# Side-chain swaps in a nanobody against a putative peptidoglycan-binding protein

The target is a putative peptidoglycan-binding domain-containing protein from Oscillatoriales, possibly just one domain of it.

Target sequence: MLDQRILERGSQGEEVKEIQQILLNMGYDLGKPGVDGTFGPETEAAVKNFQGDINLQYPEATVIMDGKVDRQTWFFLKKSRS

The site is mostly helical, covering the target's L24 to Y28, much of N49 to P59, and S80.

Starting nanobody: QVQLVESGGGLVQAGGSLRLSCAASGFTVSRYNMAWFRRAPGKEREFVAAILRFGGRTFYTDSVKGRFTISRDHAKNTVSLQMNSLRPEDTAVYYCAALRPGGGPTSESDVAYWGQGTRVTVSA

A model of the two together, with the target as the first chain:
């Protein structure tokens, strides 16, 4: 969805749970909070790690590794889920 | 508990081939970028090859490009290193490694788990 909101440190809600579940299913470490719907430091670190792994595989993507889930990061999260 | 176990090392004449295998237990190889490192006598451990979890992109150190091929088998939960056209300078203990997420594929500071190593000796 082209107009999905940016998720970042401090974001809350169902979209945060969605990306947390996707990251957890892929094996990223969310820490003790887990899938709690709160975008804390552990979720930010997991997003940065995911962004790094995407840039290694697809170097032309040039995903910004800021730990924020923008449109491009949303695209790769949804593309990689299974 | 996580374990990586290498096999397939041995003595081989220059120009020969060997296939190393790394069996993983306690995790699935699909969840990690996987790599091989080696340590020659008297030298530091160095990167040899890696295979990325997403899409399977591979990386090789320059001295092995065209001769070594890294691959993985999800059904057997293994990573392999096919080593062709072996040279005496390939003599080393070879280590399987699982890399931390988001880290670069070539640095041992990014390794989360190491195997025990398998010795490869290439005679002239």
């Amino acid at each position: 969805m082209l107009d999905q909101r940016i998720l970042e440190r401090g974001s809350q809600g169902e979209e945060v749970k969605e990306i947390q579940q996707i990251l957890l299913n892929m094996g990223y470490d969310l820490g003790k909070p887990g899938v709690d719907g709160t975008f804390g430091p552990e979720t930010e670190a997991a997003v940065k790690n995911f962004q790094g792994d995407i840039n290694l595989q697809y170097p032309e993507a040039t995903v910004i590794m800021d730990g924020k889930v923008d449109r491009q990061t949303w695209f790769f999260l949804k593309k990689s889920r299974s | 508990q996580v374990q990586l176990v290498e096999s397939g090392g041995g003595l081989v004449q220059a120009g020969g081939s060997l296939r190393l295998s790394c069996a993983a237990s306690g995790f699935t190889v699909s969840r990690y970028n996987m790599a091989w490192f080696r340590r020659a006598p008297g030298k530091e451990r160095e990167f040899v090859a890696a295979i990325l979890r997403f899409g399977g992109r591979t990386f090789y150190t320059d001295s092995v490009k065209g001769r070594f091929t890294i691959s993985r088998d999800h059904a057997k939960n293994t990573v392999s290193l096919q080593m062709n056209s072996l040279r005496p300078e390939d003599t080393a203990v070879y280590y399987c490694a699982a890399l931390r997420p988001g880290g670069g594929p070539t640095s041992e500071s990014d390794v989360a788990y190491w195997g025990q190593g398998t010795r490869v000796t290439v005679s002239a």

Numbering is sequential along each chain, with no antibody scheme, and residues are the nanobody's unless assigned to the target. All structures and binding outcomes here are computed predictions, not measurements.

At the start, CDR2 supplies most of the contacts, through L52, R53, F54, G56 and R57. CDR3 adds P101, G102 and P105, while R31 in CDR1 hydrogen-bonds to the backbone of target N25. Each design is built from and compared with the current lead, initially this nanobody.

## L52I, R57K and P105L

Combining L52I, R57K and P105L gives a poorer predicted binder. In the lead, L52 and P105 rest against target L56, while R57 hydrogen-bonds to that residue's backbone. The variant has no reliable pose, so I can't separate the swaps, though all three alter the grip on the same leucine.

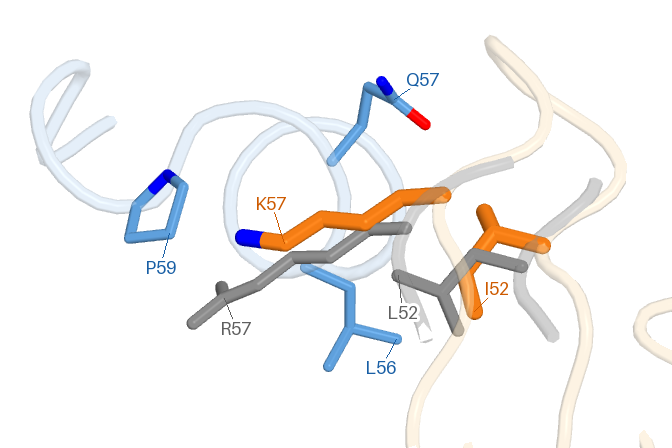
R57K and L52I near target L56, Q57 and P59, with old side chains gray, new ones orange and target residues blue. The close-ups each come from a single predicted structure, whose polar contacts are dashed; a bond that most other predictions lack is treated as absent in the text.

## F54Q

F54Q is predicted to be very harmful. The phenylalanine sits among target M26, Y28, F50, D53 and Q57, whereas the glutamine variant cannot be placed with confidence. A polar amide is probably a poor substitute for a ring in this partly hydrophobic patch.

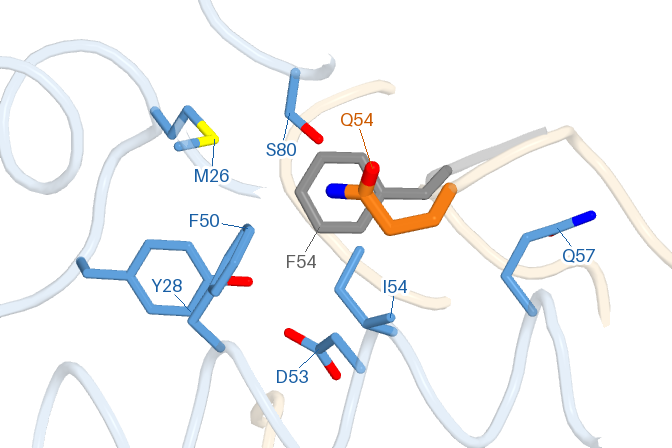
F54Q laid onto the lead's pose, near target M26, Y28, F50 and Q57.

## R57H

With R57H, the nanobody is a much poorer predicted binder. Arginine lies along target Q57 and P59 and reaches the backbone of target L56. Histidine may be too short and rigid to do both jobs, although there is no dependable pose to check.

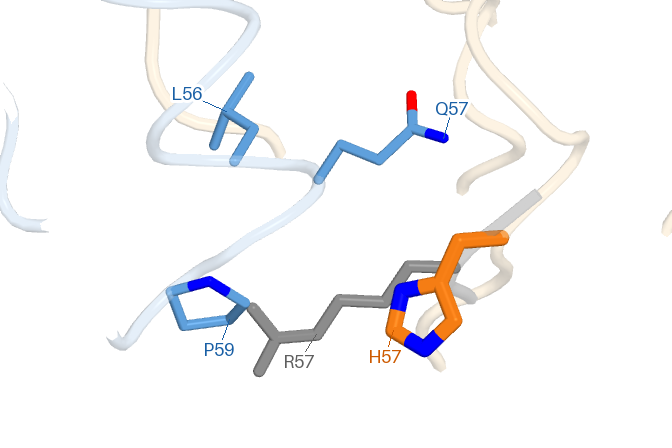
R57H beside target L56, Q57 and P59.

## L52F, R53L and G102K

Together, L52F, R53L and G102K are predicted to do severe harm. The lead packs L52 against target L56 and Q57, bonds R53 to the backbone of target M26, and bonds the G102 backbone to target D53. Added bulk or the loss of arginine's hydrogen bond could be responsible, but no convincing complex emerges.

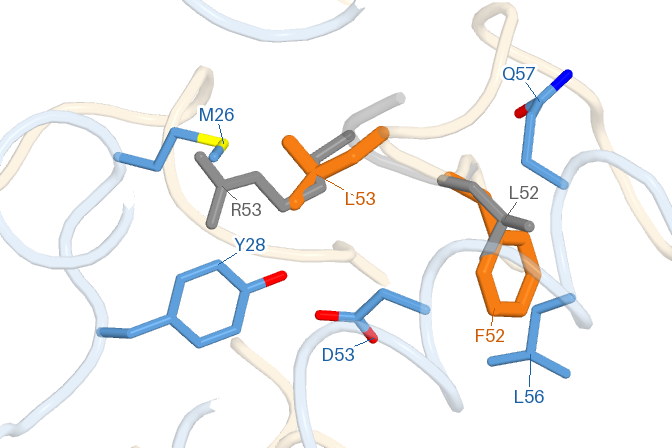
R53L and L52F superimposed on the lead's pose, with target M26, Y28, L56 and Q57.

## G56D

G56D is predicted to be harmless, with no real gain, so the lead stays. The glycine's backbone hydrogen bond to target Q57 gives way to a glancing contact, and R57 loses its backbone bond to the same residue. Those bonds appear dispensable here.

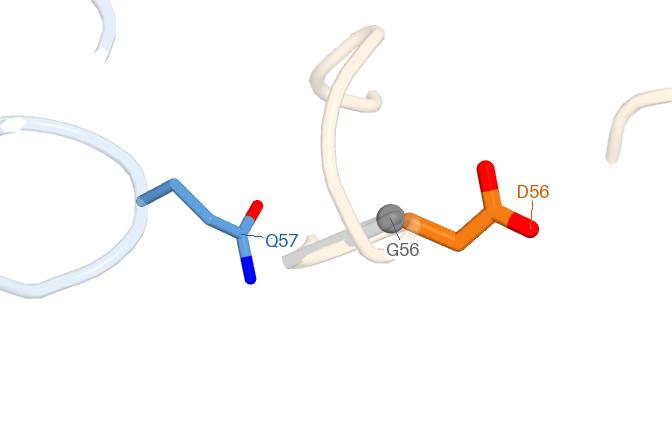
G56D next to target Q57.

## F54R

F54R makes a far poorer predicted binder. The ring that lay against target M26, Y28 and F50 is gone, and the binding mode becomes uncertain. Burying a charge among those side chains is likely to be costly.

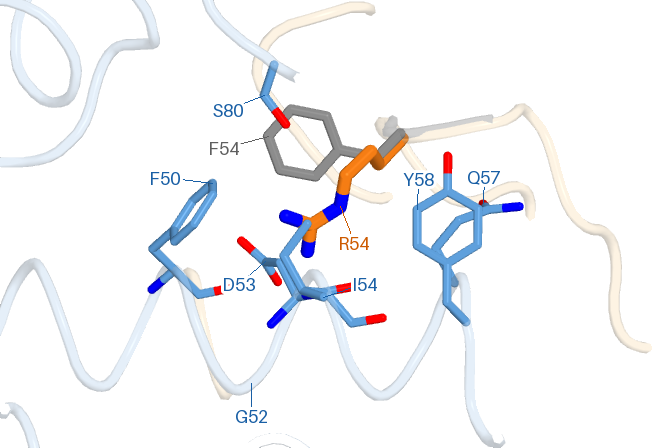
F54R overlaid on the lead's pose, near target F50, D53, I54 and Q57.

## F54M

Predicted binding is about unchanged by F54M, which is not kept. Methionine retains contact with target F50, D53 and Q57, trades target M26 and Y28 for I54 and Y58, and drops the backbone bond to target Q57. Set against glutamine and arginine, this suggests that hydrophobic packing matters more than aromaticity.

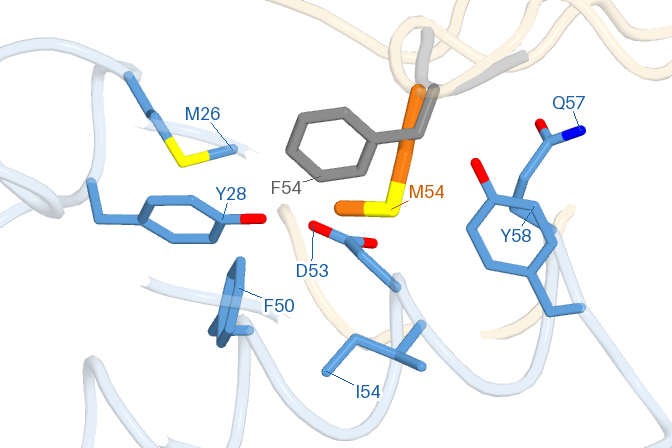
F54M among target M26, Y28, F50, I54 and Y58.

## F54L, G56D and D110G

The combination of F54L, G56D and D110G is predicted to be harmful. It alters the F54 packing and the G56 contact with target Q57, while D110 in CDR3 has no stable target contact. Since G56D alone is tolerated, a poor fit of the branched leucine is plausible, but the pose is unresolved and nothing isolates that swap.

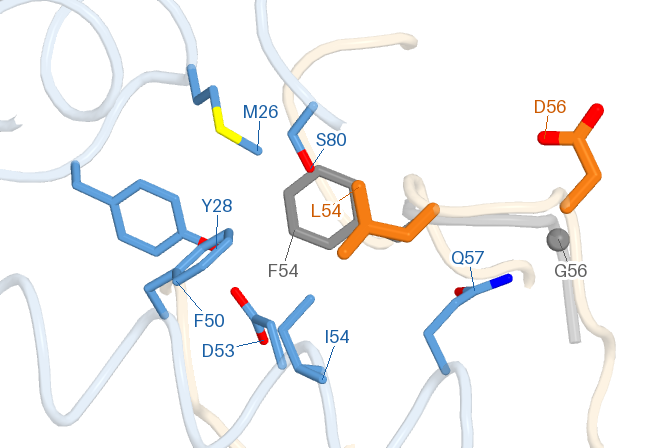
F54L and G56D with target M26, Y28, F50 and Q57.

## L99I

L99I gives a better predicted binder and becomes the current lead. Neither side chain at this CDR3 position touches the target consistently, so contacts don't explain the gain. Isoleucine branches closer to the backbone and might help set the loop's shape.

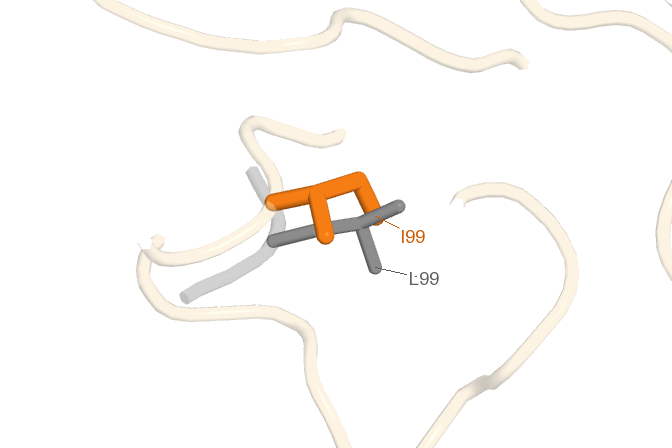
L99I, with no target residue close enough to draw.

## G104D

Adding G104D is predicted to be helpful, and the lead now carries it along with L99I. This CDR3 position also lacks a lasting target contact before and after. Replacing glycine could make the loop less floppy, but that is a guess.

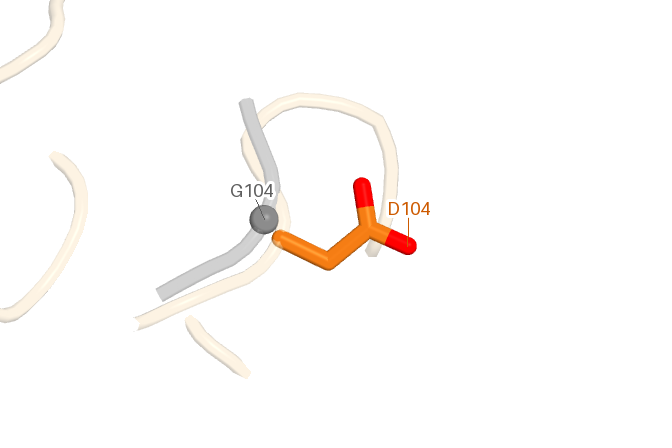
G104D, with no target residue within drawing range.

## R31T, R53W and G56D

R31T, R53W and G56D yield a much poorer predicted binder. The swaps remove the arginines that hydrogen-bond to the backbone of target N25 and M26, and no trustworthy pose remains. Given the earlier tolerance of G56D, I suspect one or both arginine swaps.

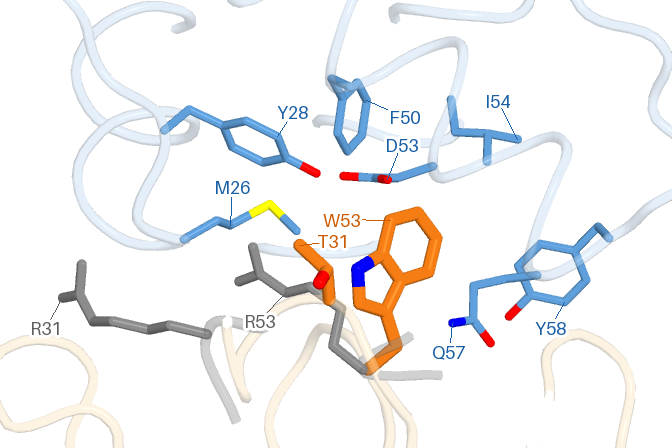
R53W and R31T, shown with target M26, Y28, F50 and D53.

## G55A

On its own, G55A is predicted to be strongly harmful. This CDR2 glycine only grazes target Q57, whereas alanine makes a backbone hydrogen bond to it and packs against target Q57 and Y58. R53 also gains a hydrogen bond and packing with target Y28, and P101 meets target G27. R57 loses its backbone bond to target Q57, but G56D loses that harmlessly, so the contacts don't account for the drop.

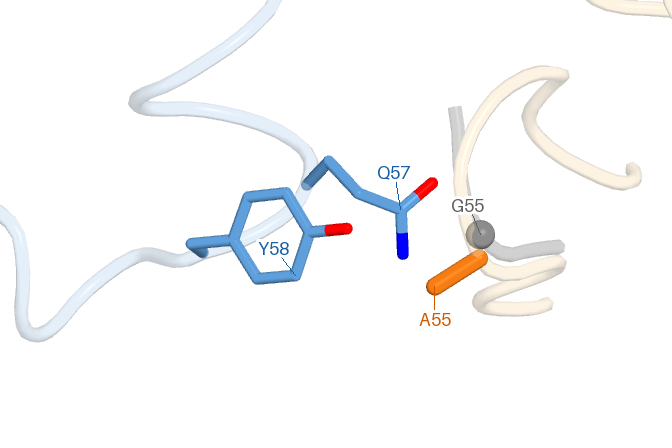
G55A beside target Q57 and Y58.

## G55A, G56D and D110G

Made together, G55A, G56D and D110G produce a better predicted binder, and all three join L99I and G104D in the lead. A55 again bonds to target Q57 and lies against target Q57 and Y58. D56 only brushes target Q57, and position 110 still has no regular partner on the target. F54 loses its packing with target D53, and R57 its backbone bond to target Q57.

The alanine makes the same contacts as before with the opposite outcome, so its effect seems to depend on G56D, D110G or both. The credit belongs to the combination.

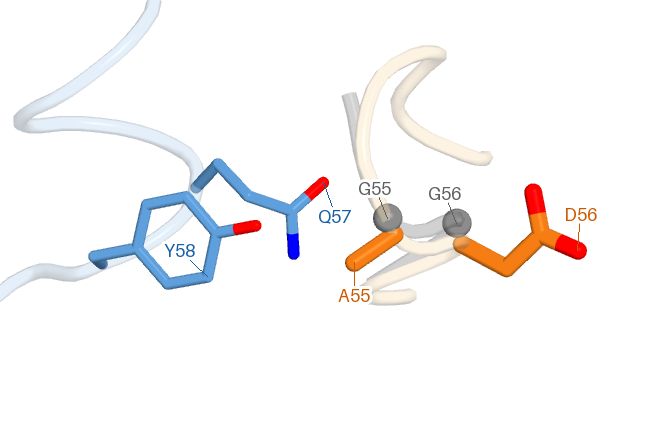
G55A and G56D near target Q57 and Y58.

## R53M

R53M leaves a far poorer predicted binder. Arginine both packs against target M26 and hydrogen-bonds to its backbone. Methionine could offer packing but cannot donate that bond, which may be why the variant finds no clear pose.

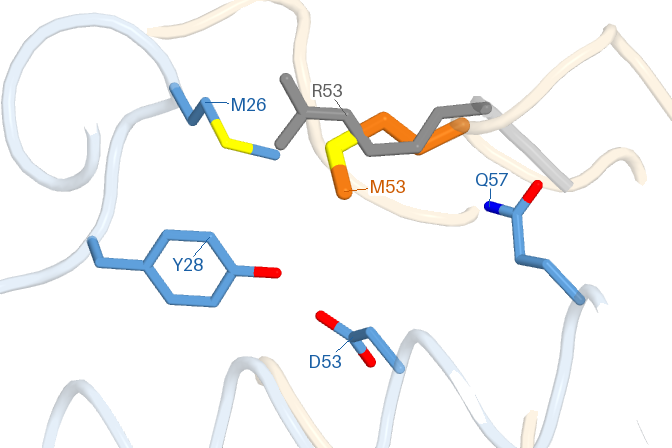
R53M with target M26, Y28, D53 and Q57.

## L52W

The prediction for L52W is that it does great harm. Leucine fits against target L56 and Q57, and the much larger indole may crowd that surface. The variant's placement is too uncertain to confirm a clash.

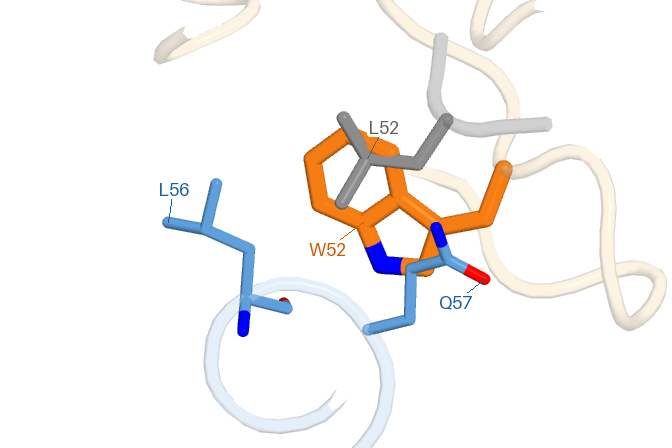
L52W next to target L56 and Q57.

## L52D, A55S and R57K

A design with L52D, A55S and R57K is a much poorer predicted binder. The original side chains together cover the target's L56 to P59. The swaps make two nonpolar contacts polar or charged and remove arginine's guanidinium group. Any of these could matter, and there is no credible pose to decide between them.

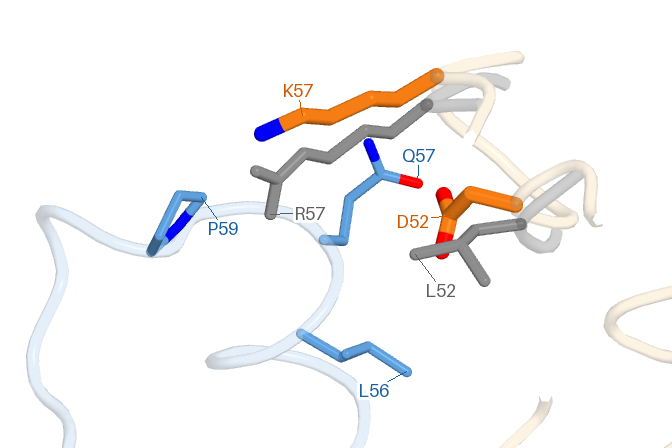
R57K and L52D placed on the lead's pose, near target L56, Q57 and P59.

## L52V

L52V is predicted to be highly harmful. Valine is still hydrophobic but may fall short of target L56 and Q57, and the complex is no longer well defined. With tryptophan also disfavored, the position seems to need leucine's size and shape.

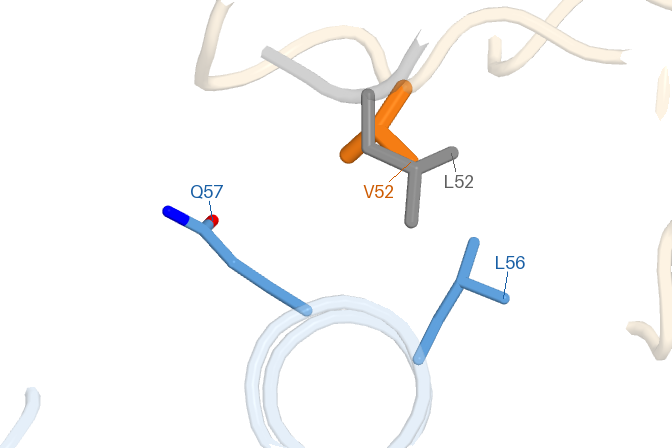
L52V beside target L56 and Q57.

## P105I

P105I results in a far poorer predicted binder. Isoleucine still touches target L56, as proline does, and P101 gains contact with target G27. Over in CDR2, however, F54 loses its packing against target F50, I54 and S80. Proline's rigidity may hold the nanobody at an angle that keeps F54 seated.

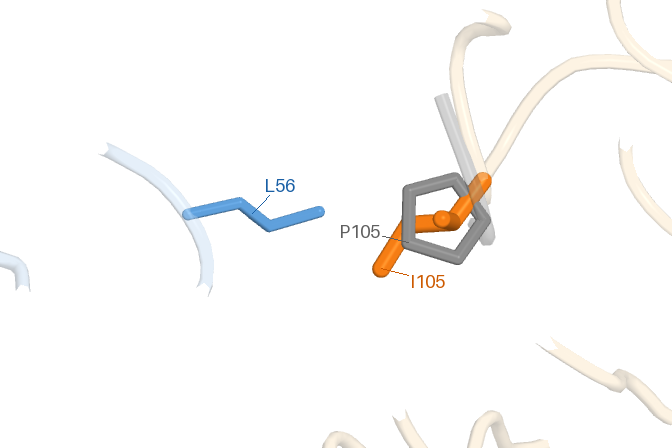
P105I next to target L56.

## P101F

P101F is predicted to harm binding badly. This CDR3 proline rests on target Y28, while the phenylalanine variant has no reliable docking position. The ring may be too bulky, or the loop may need proline's backbone constraint.

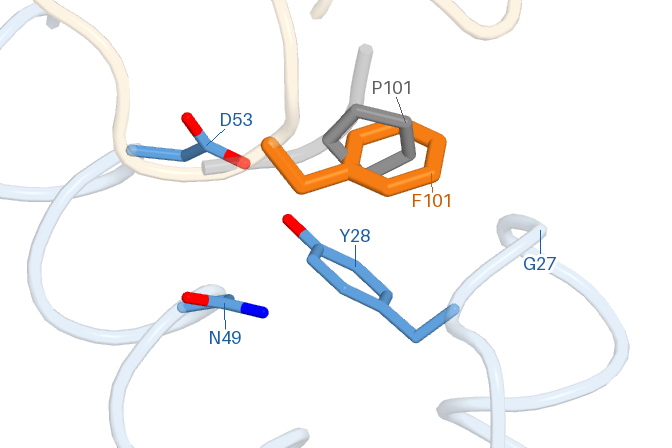
P101F near target G27, Y28, N49 and D53.

## The resulting nanobody

The best design carries G55A, G56D, L99I, G104D and D110G. It is a far better predicted binder than the start, although its modelled interface is only moderately confident.

Final sequence: QVQLVESGGGLVQAGGSLRLSCAASGFTVSRYNMAWFRRAPGKEREFVAAILRFADRTFYTDSVKGRFTISRDHAKNTVSLQMNSLRPEDTAVYYCAAIRPGGDPTSESGVAYWGQGTRVTVSA

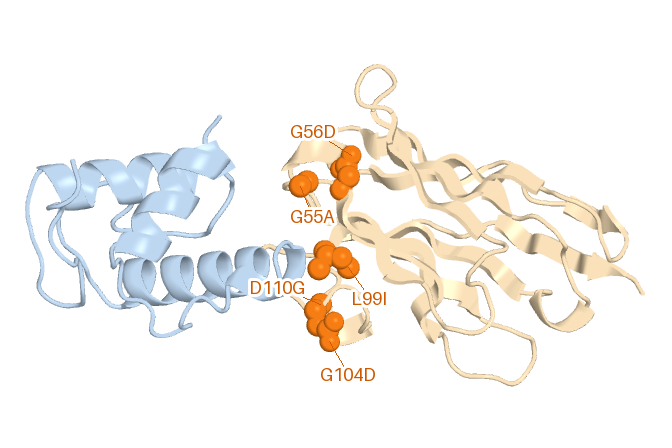
The final complex, with the target pale blue, the nanobody pale orange and side chains that differ from the start as orange spheres.

## What this target wants from a binder

The predictions favor a sizeable hydrophobic side chain at position 54, which ends up against target M26, F50, I54, Q57 and S80. Phenylalanine suits it, and methionine does about as well in the starting background. Avoid glutamine and arginine.

Around target L56, they favor leucine at 52, proline at 105 and arginine at 57, with F59 adding packing. Tryptophan or valine at 52, isoleucine at 105 and histidine at 57 each carry a large predicted cost.

Across the site, they favor R53 for its bond to the backbone of target M26, and compact P101 against target Y28, over methionine and phenylalanine respectively. R31 and G102 keep their hydrogen bonds to target N25 and D53, though neither is tested alone.

The predicted gains come from around these anchors: I99 and D104 in CDR3, which make no steady target contact, and A55, D56 and G110 as a set. Avoid taking A55 alone, since its extra contacts come with much poorer predicted binding.